A binder to this site had to cover a largely nonpolar helical surface, accommodate the charged side chains at its edge, and fit a neighbouring loop that mixes hydrophobic and acidic residues. The target was an EscE/YscE/SsaE family type III secretion system needle protein co-chaperone from Hyphomicrobium sp., and the binder was a 92-residue minibinder.

Target sequence: MMTTKPEEIDFLEIQSTLRADASGSARAALEQRLEEAGRLLKRKLDAGVAPAEFTALNAMRGATEAAKEIVVTAWKRMHSTAS

Starting binder: PRSVAARLRRVIDEHEARLEPEDVRYLRRSADRMERLEAPPPGESDLEAFEPLGRFVQEALRGPREEPIRLGFVENLLDYMESGRAKRVLAR

Predicted complex (target, then binder):
């Protein structure tokens, strides 16, 4: 019914999940999973680690933050109502 | 129950005729990197396995990447962080 881009390909389950997510609840659940991942990394960092370990764990924490931005941006693009 | 890497390779193979050759090469390299995260080579420390995923996500953020590729990195990150291996390493 709704016009969709005829050439769009859903490679991964996460893509299909976000496209079907009109309410934003799946988007929010993904954000919470990424937040929990970041919290685990922060807890390890706060417990004290060697400098080399700090660098690796902090890079992963940055990745969880970037991943949240990617999820939100993708959801907004898929569900954008014209401005 | 298959790995994200194996699923991605299957989807690439099924849709290869509809993909540009450059995109096919990129997606296959991404699947290889996801596989390494899921099953790191012998002798690699647990912390060394973390760095390749972080690098992939940062690379995706720096360049113009198709949305499905960026979401693939997110899915792989979640699979790893929620794995028993990552939880055991981080619980210490």
């Amino acid at each position: 019914m709704m016009t969709t881009k005829p050439e769009e390909i859903d490679f991964l389950e996460i893509q299909s999940t976000l496209r079907a997510d009109a309410s934003g609840s799946a988007r929010a659940a993904l954000e919470q999973r990424l937040e929990e991942a970041g919290r685990l990394l922060k807890r390890k960092l706060d417990a004290g680690v060697a400098p080399a370990e700090f660098t690796a764990l902090n890079a992963m924490r940055g990745a969880t933050e970037a991943a949240k931005e990617i999820v939100v941006t993708a959801w907004k693009r898929m569900h954008s109502t014209a401005s | 129950p298959r790995s994200v890497a194996a699923r991605l390779r299957r989807v690439i193979d099924e849709h290869e005729a509809r993909l540009e050759p450059e995109d096919v090469r990129y997606l296959r390299r991404s699947a290889d990197r996801m596989e390494r995260l899921e099953a790191p080579p012998p002798g690699e420390s647990d912390l060394e396995a973390f760095e390749p995923l972080g690098r992939f996500v940062q690379e995706a953020l720096r360049g113009p990447r198709e949305e499905p590729i960026r979401l693939g990195f997110v899915e792989n990150l979640l699979d790893y962080m929620e794995s028993g291996r990552a939880k055991r390493v981080l619980a210490r």

All structures were predicted, and every binding outcome was inferred from them without measurement. Initially, binder helices 3 and 4 lay against the target's helices, while helices 1 and 2 met its loop. Each round made replacements in the best design so far, the incumbent.

## Round 1: F50L, E82I

On this prediction, F50L with E82I would leave binding about the same. In binder helix 3, F50 had touched target L41, L57 and M60, whereas leucine reached only M60. In helix 4, isoleucine removed the salt bridge from E82 to target R33 and made no steady contact. The starting design remained the incumbent.

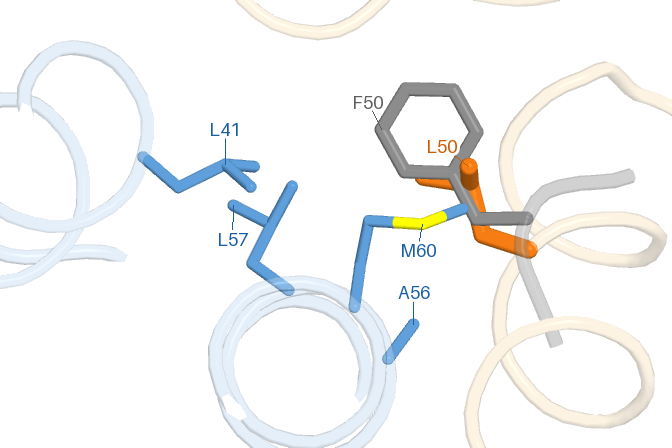
F50L is shown with target L41, A56, L57 and M60, with the old side chain gray, the new one orange and target residues blue. These views use one predicted model apiece and draw its polar contacts as dashes; the text counts only contacts that most of the models share.

## Round 2: F50L

Against the target, F50L alone was predicted to perform better than the incumbent, and it was carried forward. Leucine again kept only target M60, so the contacts did not explain the gain. Comparison with round 1 suggested that E82I had cancelled this benefit, plausibly by removing the salt bridge.

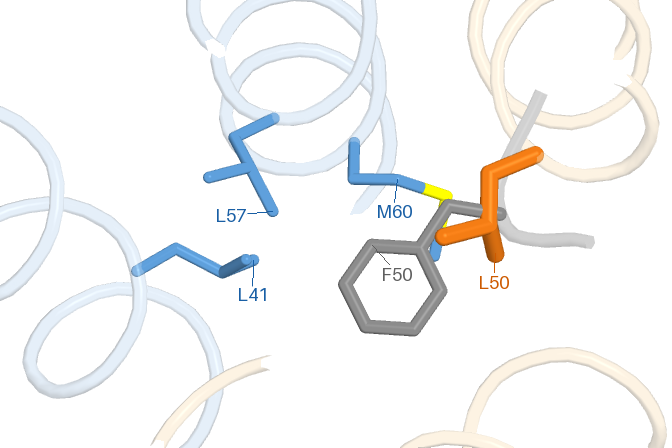
F50L is shown with target L41, L57 and M60.

## Round 3: L71Q, E75Q

For L71Q with E75Q, the likely result was much worse binding. L71, in binder helix 4, had nestled among target I14, Q15, L18, I70 and A74; glutamine retained only I14 and Q15. E75Q removed a negative charge near target E13, but any relief was probably outweighed by placing an amide in a hydrophobic pocket.

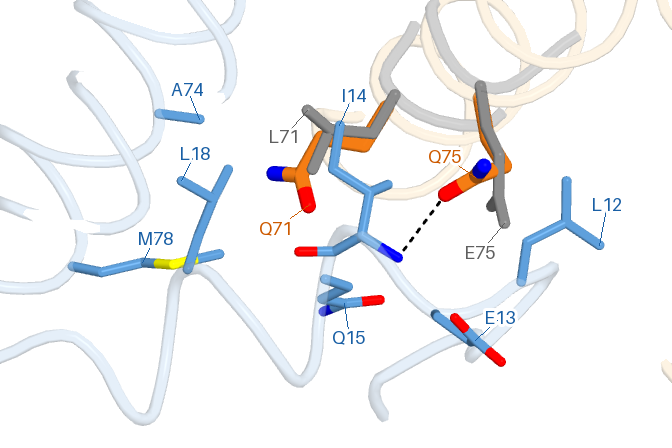
L71Q and E75Q are shown with target L12, E13, I14, Q15, L18, A74 and M78.

## Round 4: V4I, L71Q, M81F

Judged against the incumbent, the modelled hold of the V4I, L71Q, M81F variant was far looser. Binder residue 4 lost target L12, and Q71 touched only target Q15 and A74. In helix 4, F81 added target M60 and T64 to methionine's A37 and L41. Loss of pocket packing was again a plausible, though unisolated, cause.

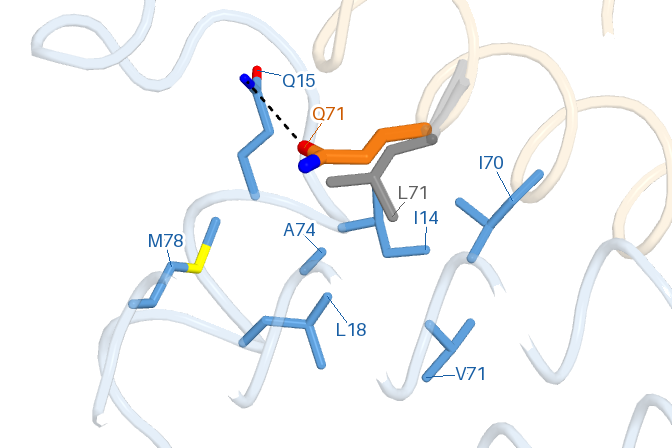
L71Q is shown with target I14, Q15, L18, I70, V71, A74 and M78.

## Round 5: M34L

The predicted affinity of the M34L variant came out behind the incumbent's. Neither side chain at this helix 2 position touched the target steadily, although binder L61 lost target I70. The effect may have been indirect, passing through the binder's own packing.

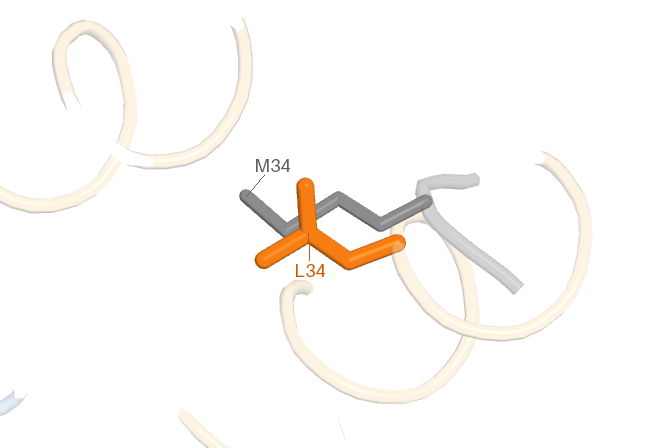
M34L is shown, with no target residue close enough to be drawn.

## Round 6: R18Y, V89T

According to the model, R18Y with V89T would weaken binding. Binder R18 had grazed target T3 and T4, and tyrosine found no steady partner. Residue 89, in helix 5, only brushed target K44 before and after. Binder L71 lost target Q15, but these marginal changes offered no clear explanation.

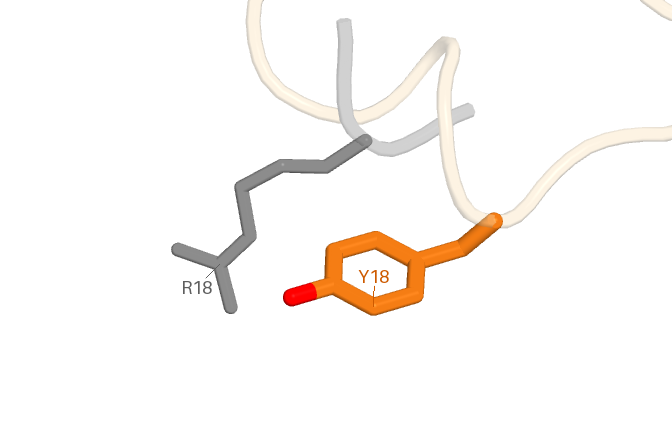
R18Y is shown with the old binder laid onto the new pose and no target residue near enough to draw.

## Round 7: G54A, R70N, E75Q

The variant combining G54A, R70N and E75Q was predicted to outperform the incumbent, and replaced it. In binder helix 3, alanine packed against target A59 and M60, which glycine had scarcely reached; alanine also generally stabilizes helices. In helix 4, N70 largely gave up arginine's contact with target I70, while Q75 loosened contact with target I14 but removed the like charge beside E13. Added packing and reduced repulsion could both have helped, though no replacement was tested alone.

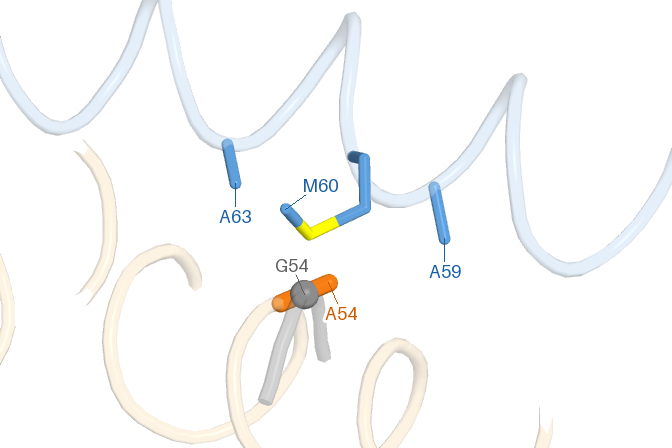
G54A is shown with target A59, M60 and A63.

## Round 8: V4I, M81F, A91E

In short, V4I, M81F and A91E together probably made binding much worse. Binder residue 4 again lost target L12, and residue 91 lost its faint contact with target K44. F81 gained target M60, but binder V57 and Q58 lost target A67 and A63, respectively. The rigid ring may have disturbed the neighbouring helix, although the three effects could not be separated.

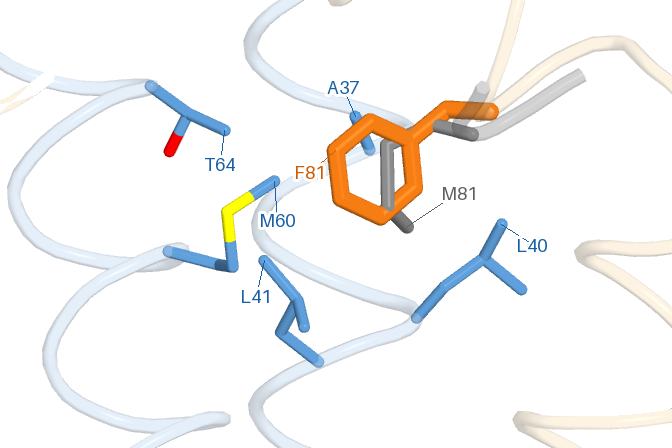
M81F is shown with target A37, L40, L41, M60 and T64.

## Round 9: L78P

The predicted grip of the L78P variant was far looser than the incumbent's. Leucine had rested against target R33 and L34, and with proline the complex could not be modelled reliably. Proline lacks the amide hydrogen needed within a helix and probably disrupted binder helix 4.

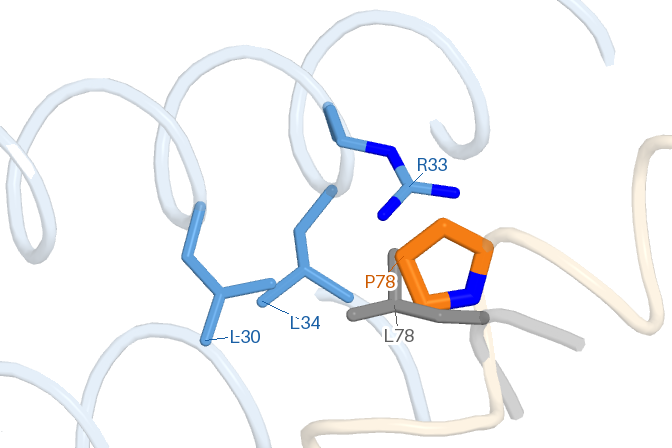
L78P is shown with target L30, R33 and L34.

## Round 10: L47T, P68T, L78I

In computed affinity, the L47T, P68T, L78I variant fell behind the incumbent. In binder helix 3, T47 only skimmed target E53, against which leucine had packed. In helix 4, I78 kept target L34 but lost R33. T68 retained proline's contacts and added target L12 and a hydrogen bond to Q15, gains that apparently did not offset the losses.

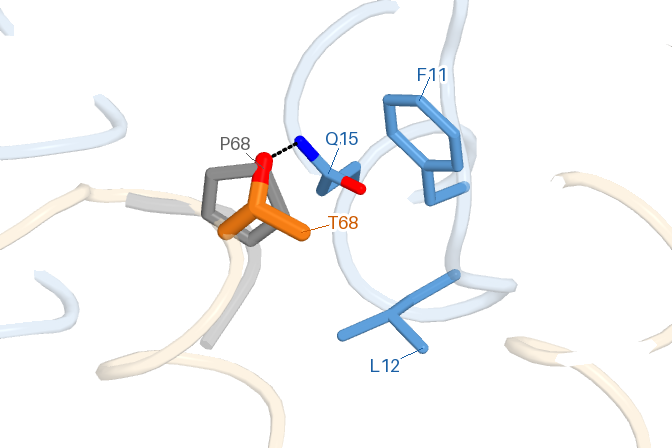
P68T is shown with target F11, L12 and Q15.

## Round 11: R7K, G72V

On this prediction, R7K with G72V would make binding weaker. R7, in binder helix 1, had hydrogen-bonded to the backbone of target F11, packed against L12 and formed a salt bridge with E13. Lysine merely brushed F11, while binder V72 gained packing with target L12. Positive charge alone seemed unable to replace the reach and hydrogen-bonding geometry of arginine.

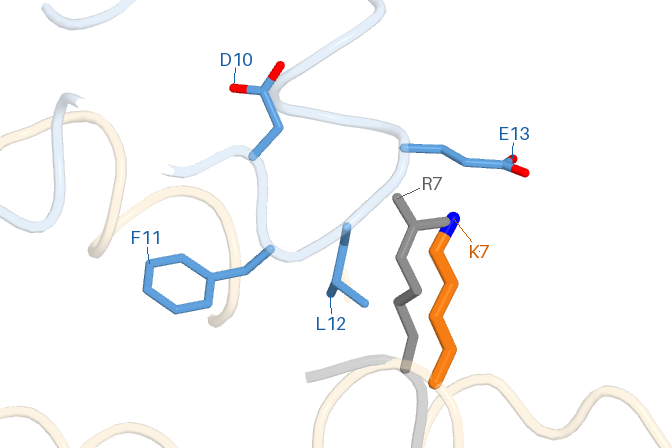
R7K is shown with target D10, F11, L12 and E13.

## Round 12: L19F

Against the target, L19F was predicted to perform far worse than the incumbent. At this binder loop position, phenylalanine kept leucine's contact with target F11 and added I9. However, binder I12 lost target F11, and binder L71 lost target V71. The larger ring may have crowded the packing around the target's loop.

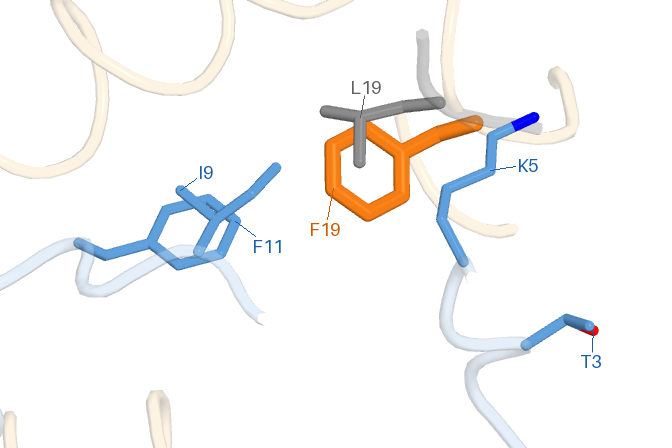
L19F is shown with target T3, K5, I9 and F11.

## Round 13: L71Q, M81F

The forecast for L71Q with M81F was much worse binding. Binder Q71 gave up target I14, L18, V71 and A74, and F81 kept target A37 but lost L41. The binder shifted, and helix 3 lost contact at several points. Every variant containing L71Q had now fared much worse, consistent with a pocket that disfavors polar groups, although it was never tested alone.

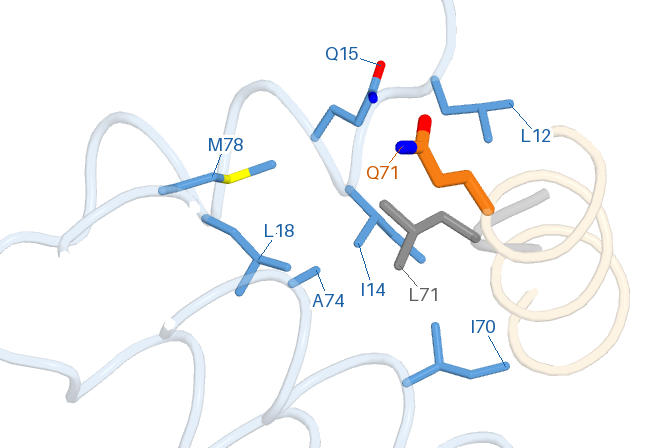
L71Q is shown with target L12, I14, Q15, L18, I70, A74 and M78.

## Round 14: H15R, L50F, A60F

Relative to the incumbent, the H15R, L50F, A60F variant had a far looser predicted hold. In binder helix 1, R15 nearly lost histidine's contact with target I9. The restored F50 reached only target M60, as leucine had, and binder F60 made no steady contact. The added bulk brought no new packing, and L50F reversed an earlier gain.

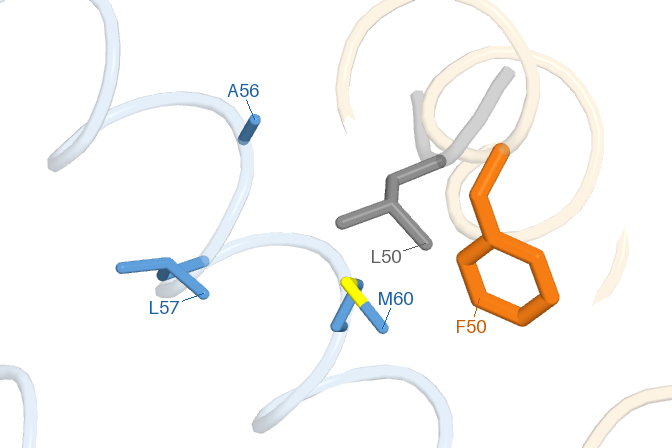
L50F is shown with target A56, L57 and M60.

## Round 15: L50T, V57Y

The modelled affinity of the L50T, V57Y variant came out far behind the incumbent's. Binder T50 still touched target M60, but offered less nonpolar surface. Further along helix 3, valine had lain against target A63 and A67, and tyrosine kept only A63. This close-fitting alanine surface probably left little room for a ring, though either replacement could have been responsible.

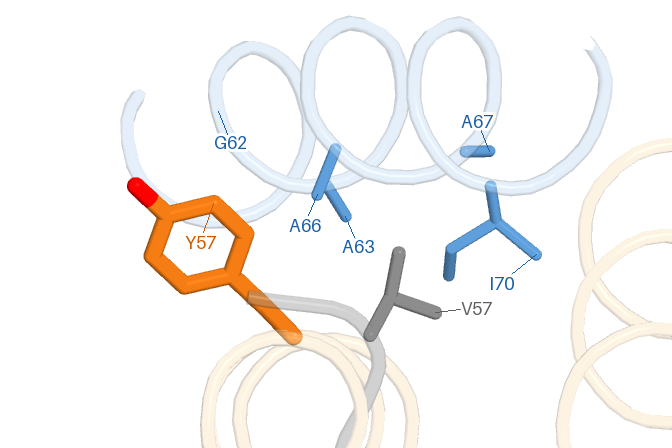
V57Y is shown with target G62, A63, A66, A67 and I70.

## Round 16: R7I

By this calculation, R7I would make binding much weaker. Isoleucine lost all of arginine's contacts with target F11, L12 and E13, and binder L8 and I12 also lost target F11. This single replacement suggested that arginine's polar bonds held the target's loop in place for the surrounding hydrophobic residues.

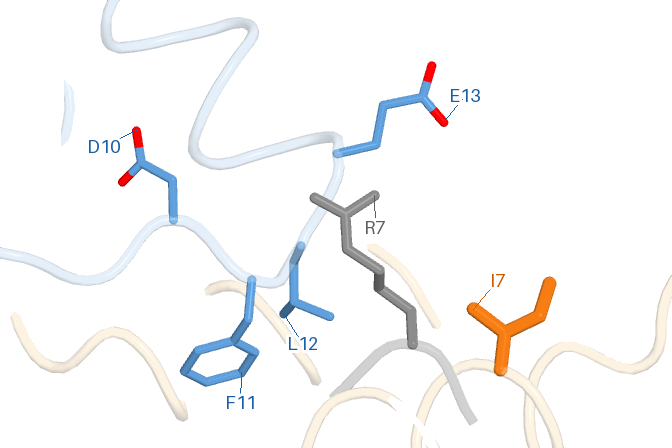
R7I is shown with target D10, F11, L12 and E13.

## Round 17: H15L, L50I, L78N

The H15L, L50I, L78N variant performed far worse than the incumbent in prediction. Binder L15 lost target I9, I50 kept target M60, and the polar N78 exchanged target R33 and L34 for L30. Binder I12, L19 and L27 all lost target F11. Weakened packing on both loop and helix probably contributed.

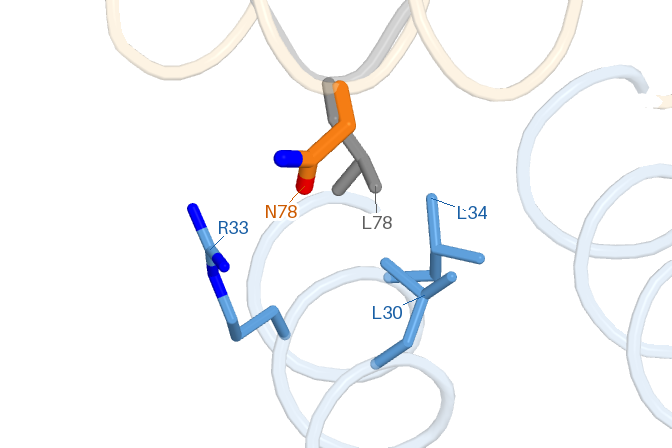
L78N is shown with target L30, R33 and L34.

## Round 18: L71I, L78I

For L71I with L78I, the likely result was better binding, and both were kept. Binder I71 retained target I14, L18 and V71 and exchanged A74 for I70, while I78 kept target L34 but lost R33. Isoleucine's branching may have suited the pocket at position 71 while preserving its nonpolar character. Neither replacement was isolated, and L78I had also appeared in the weaker variant of round 10.

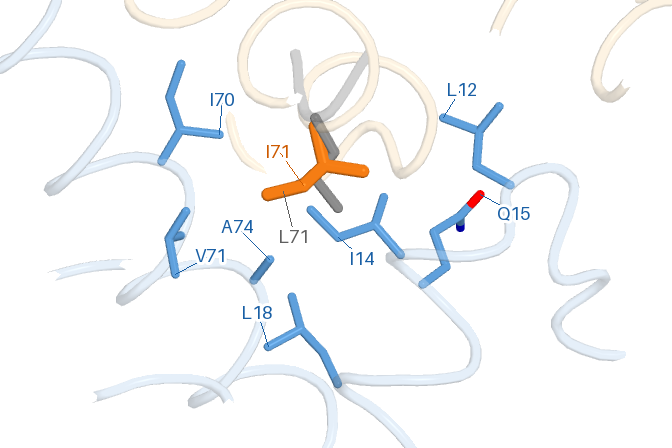
L71I is shown with target L12, I14, Q15, L18, I70, V71 and A74.

## The final design and its site

The best design carried F50L, G54A, R70N, L71I, E75Q and L78I. It was predicted to bind far better than the starting design, through a confidently modelled interface.

Final binder: PRSVAARLRRVIDEHEARLEPEDVRYLRRSADRMERLEAPPPGESDLEALEPLARFVQEALRGPREEPINIGFVQNLIDYMESGRAKRVLAR

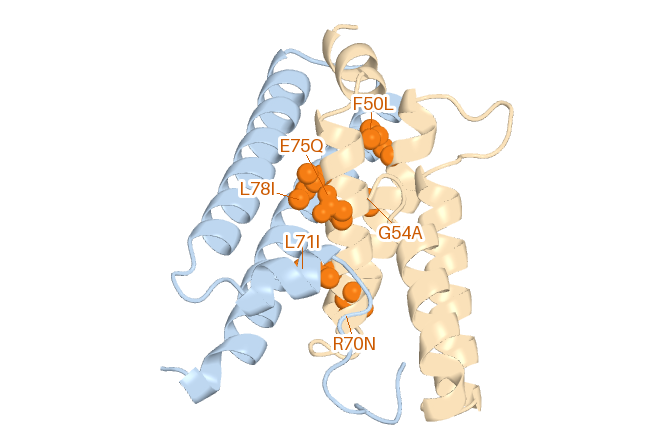
The final complex is shown with the target pale blue, the binder pale orange and the side chains that differ from the start as orange spheres.

On the target's helices, the predictions favored aliphatic side chains of modest size. Binder L50, L53, A54, L77 and M81 surrounded target M60, V57 lay on the alanine surface, I71 occupied the pocket lined by target I14, L18, I70 and V71, and I78 covered target L34. On the target's loop, they favored arginine at binder position 7, with L8, V11, I12 and L27 around target F11 and H15 against I9. At the edge, they favored E82 opposite target R33 and, less certainly, a neutral residue at binder position 75 near target E13.

The predictions disfavored proline at binder position 78, loss of R7, and phenylalanine at 19 or 50. On the evidence of combined replacements only, they also disfavored polar residues at 71 and 78 and aromatic rings at 57 and 81, even where a ring added contacts.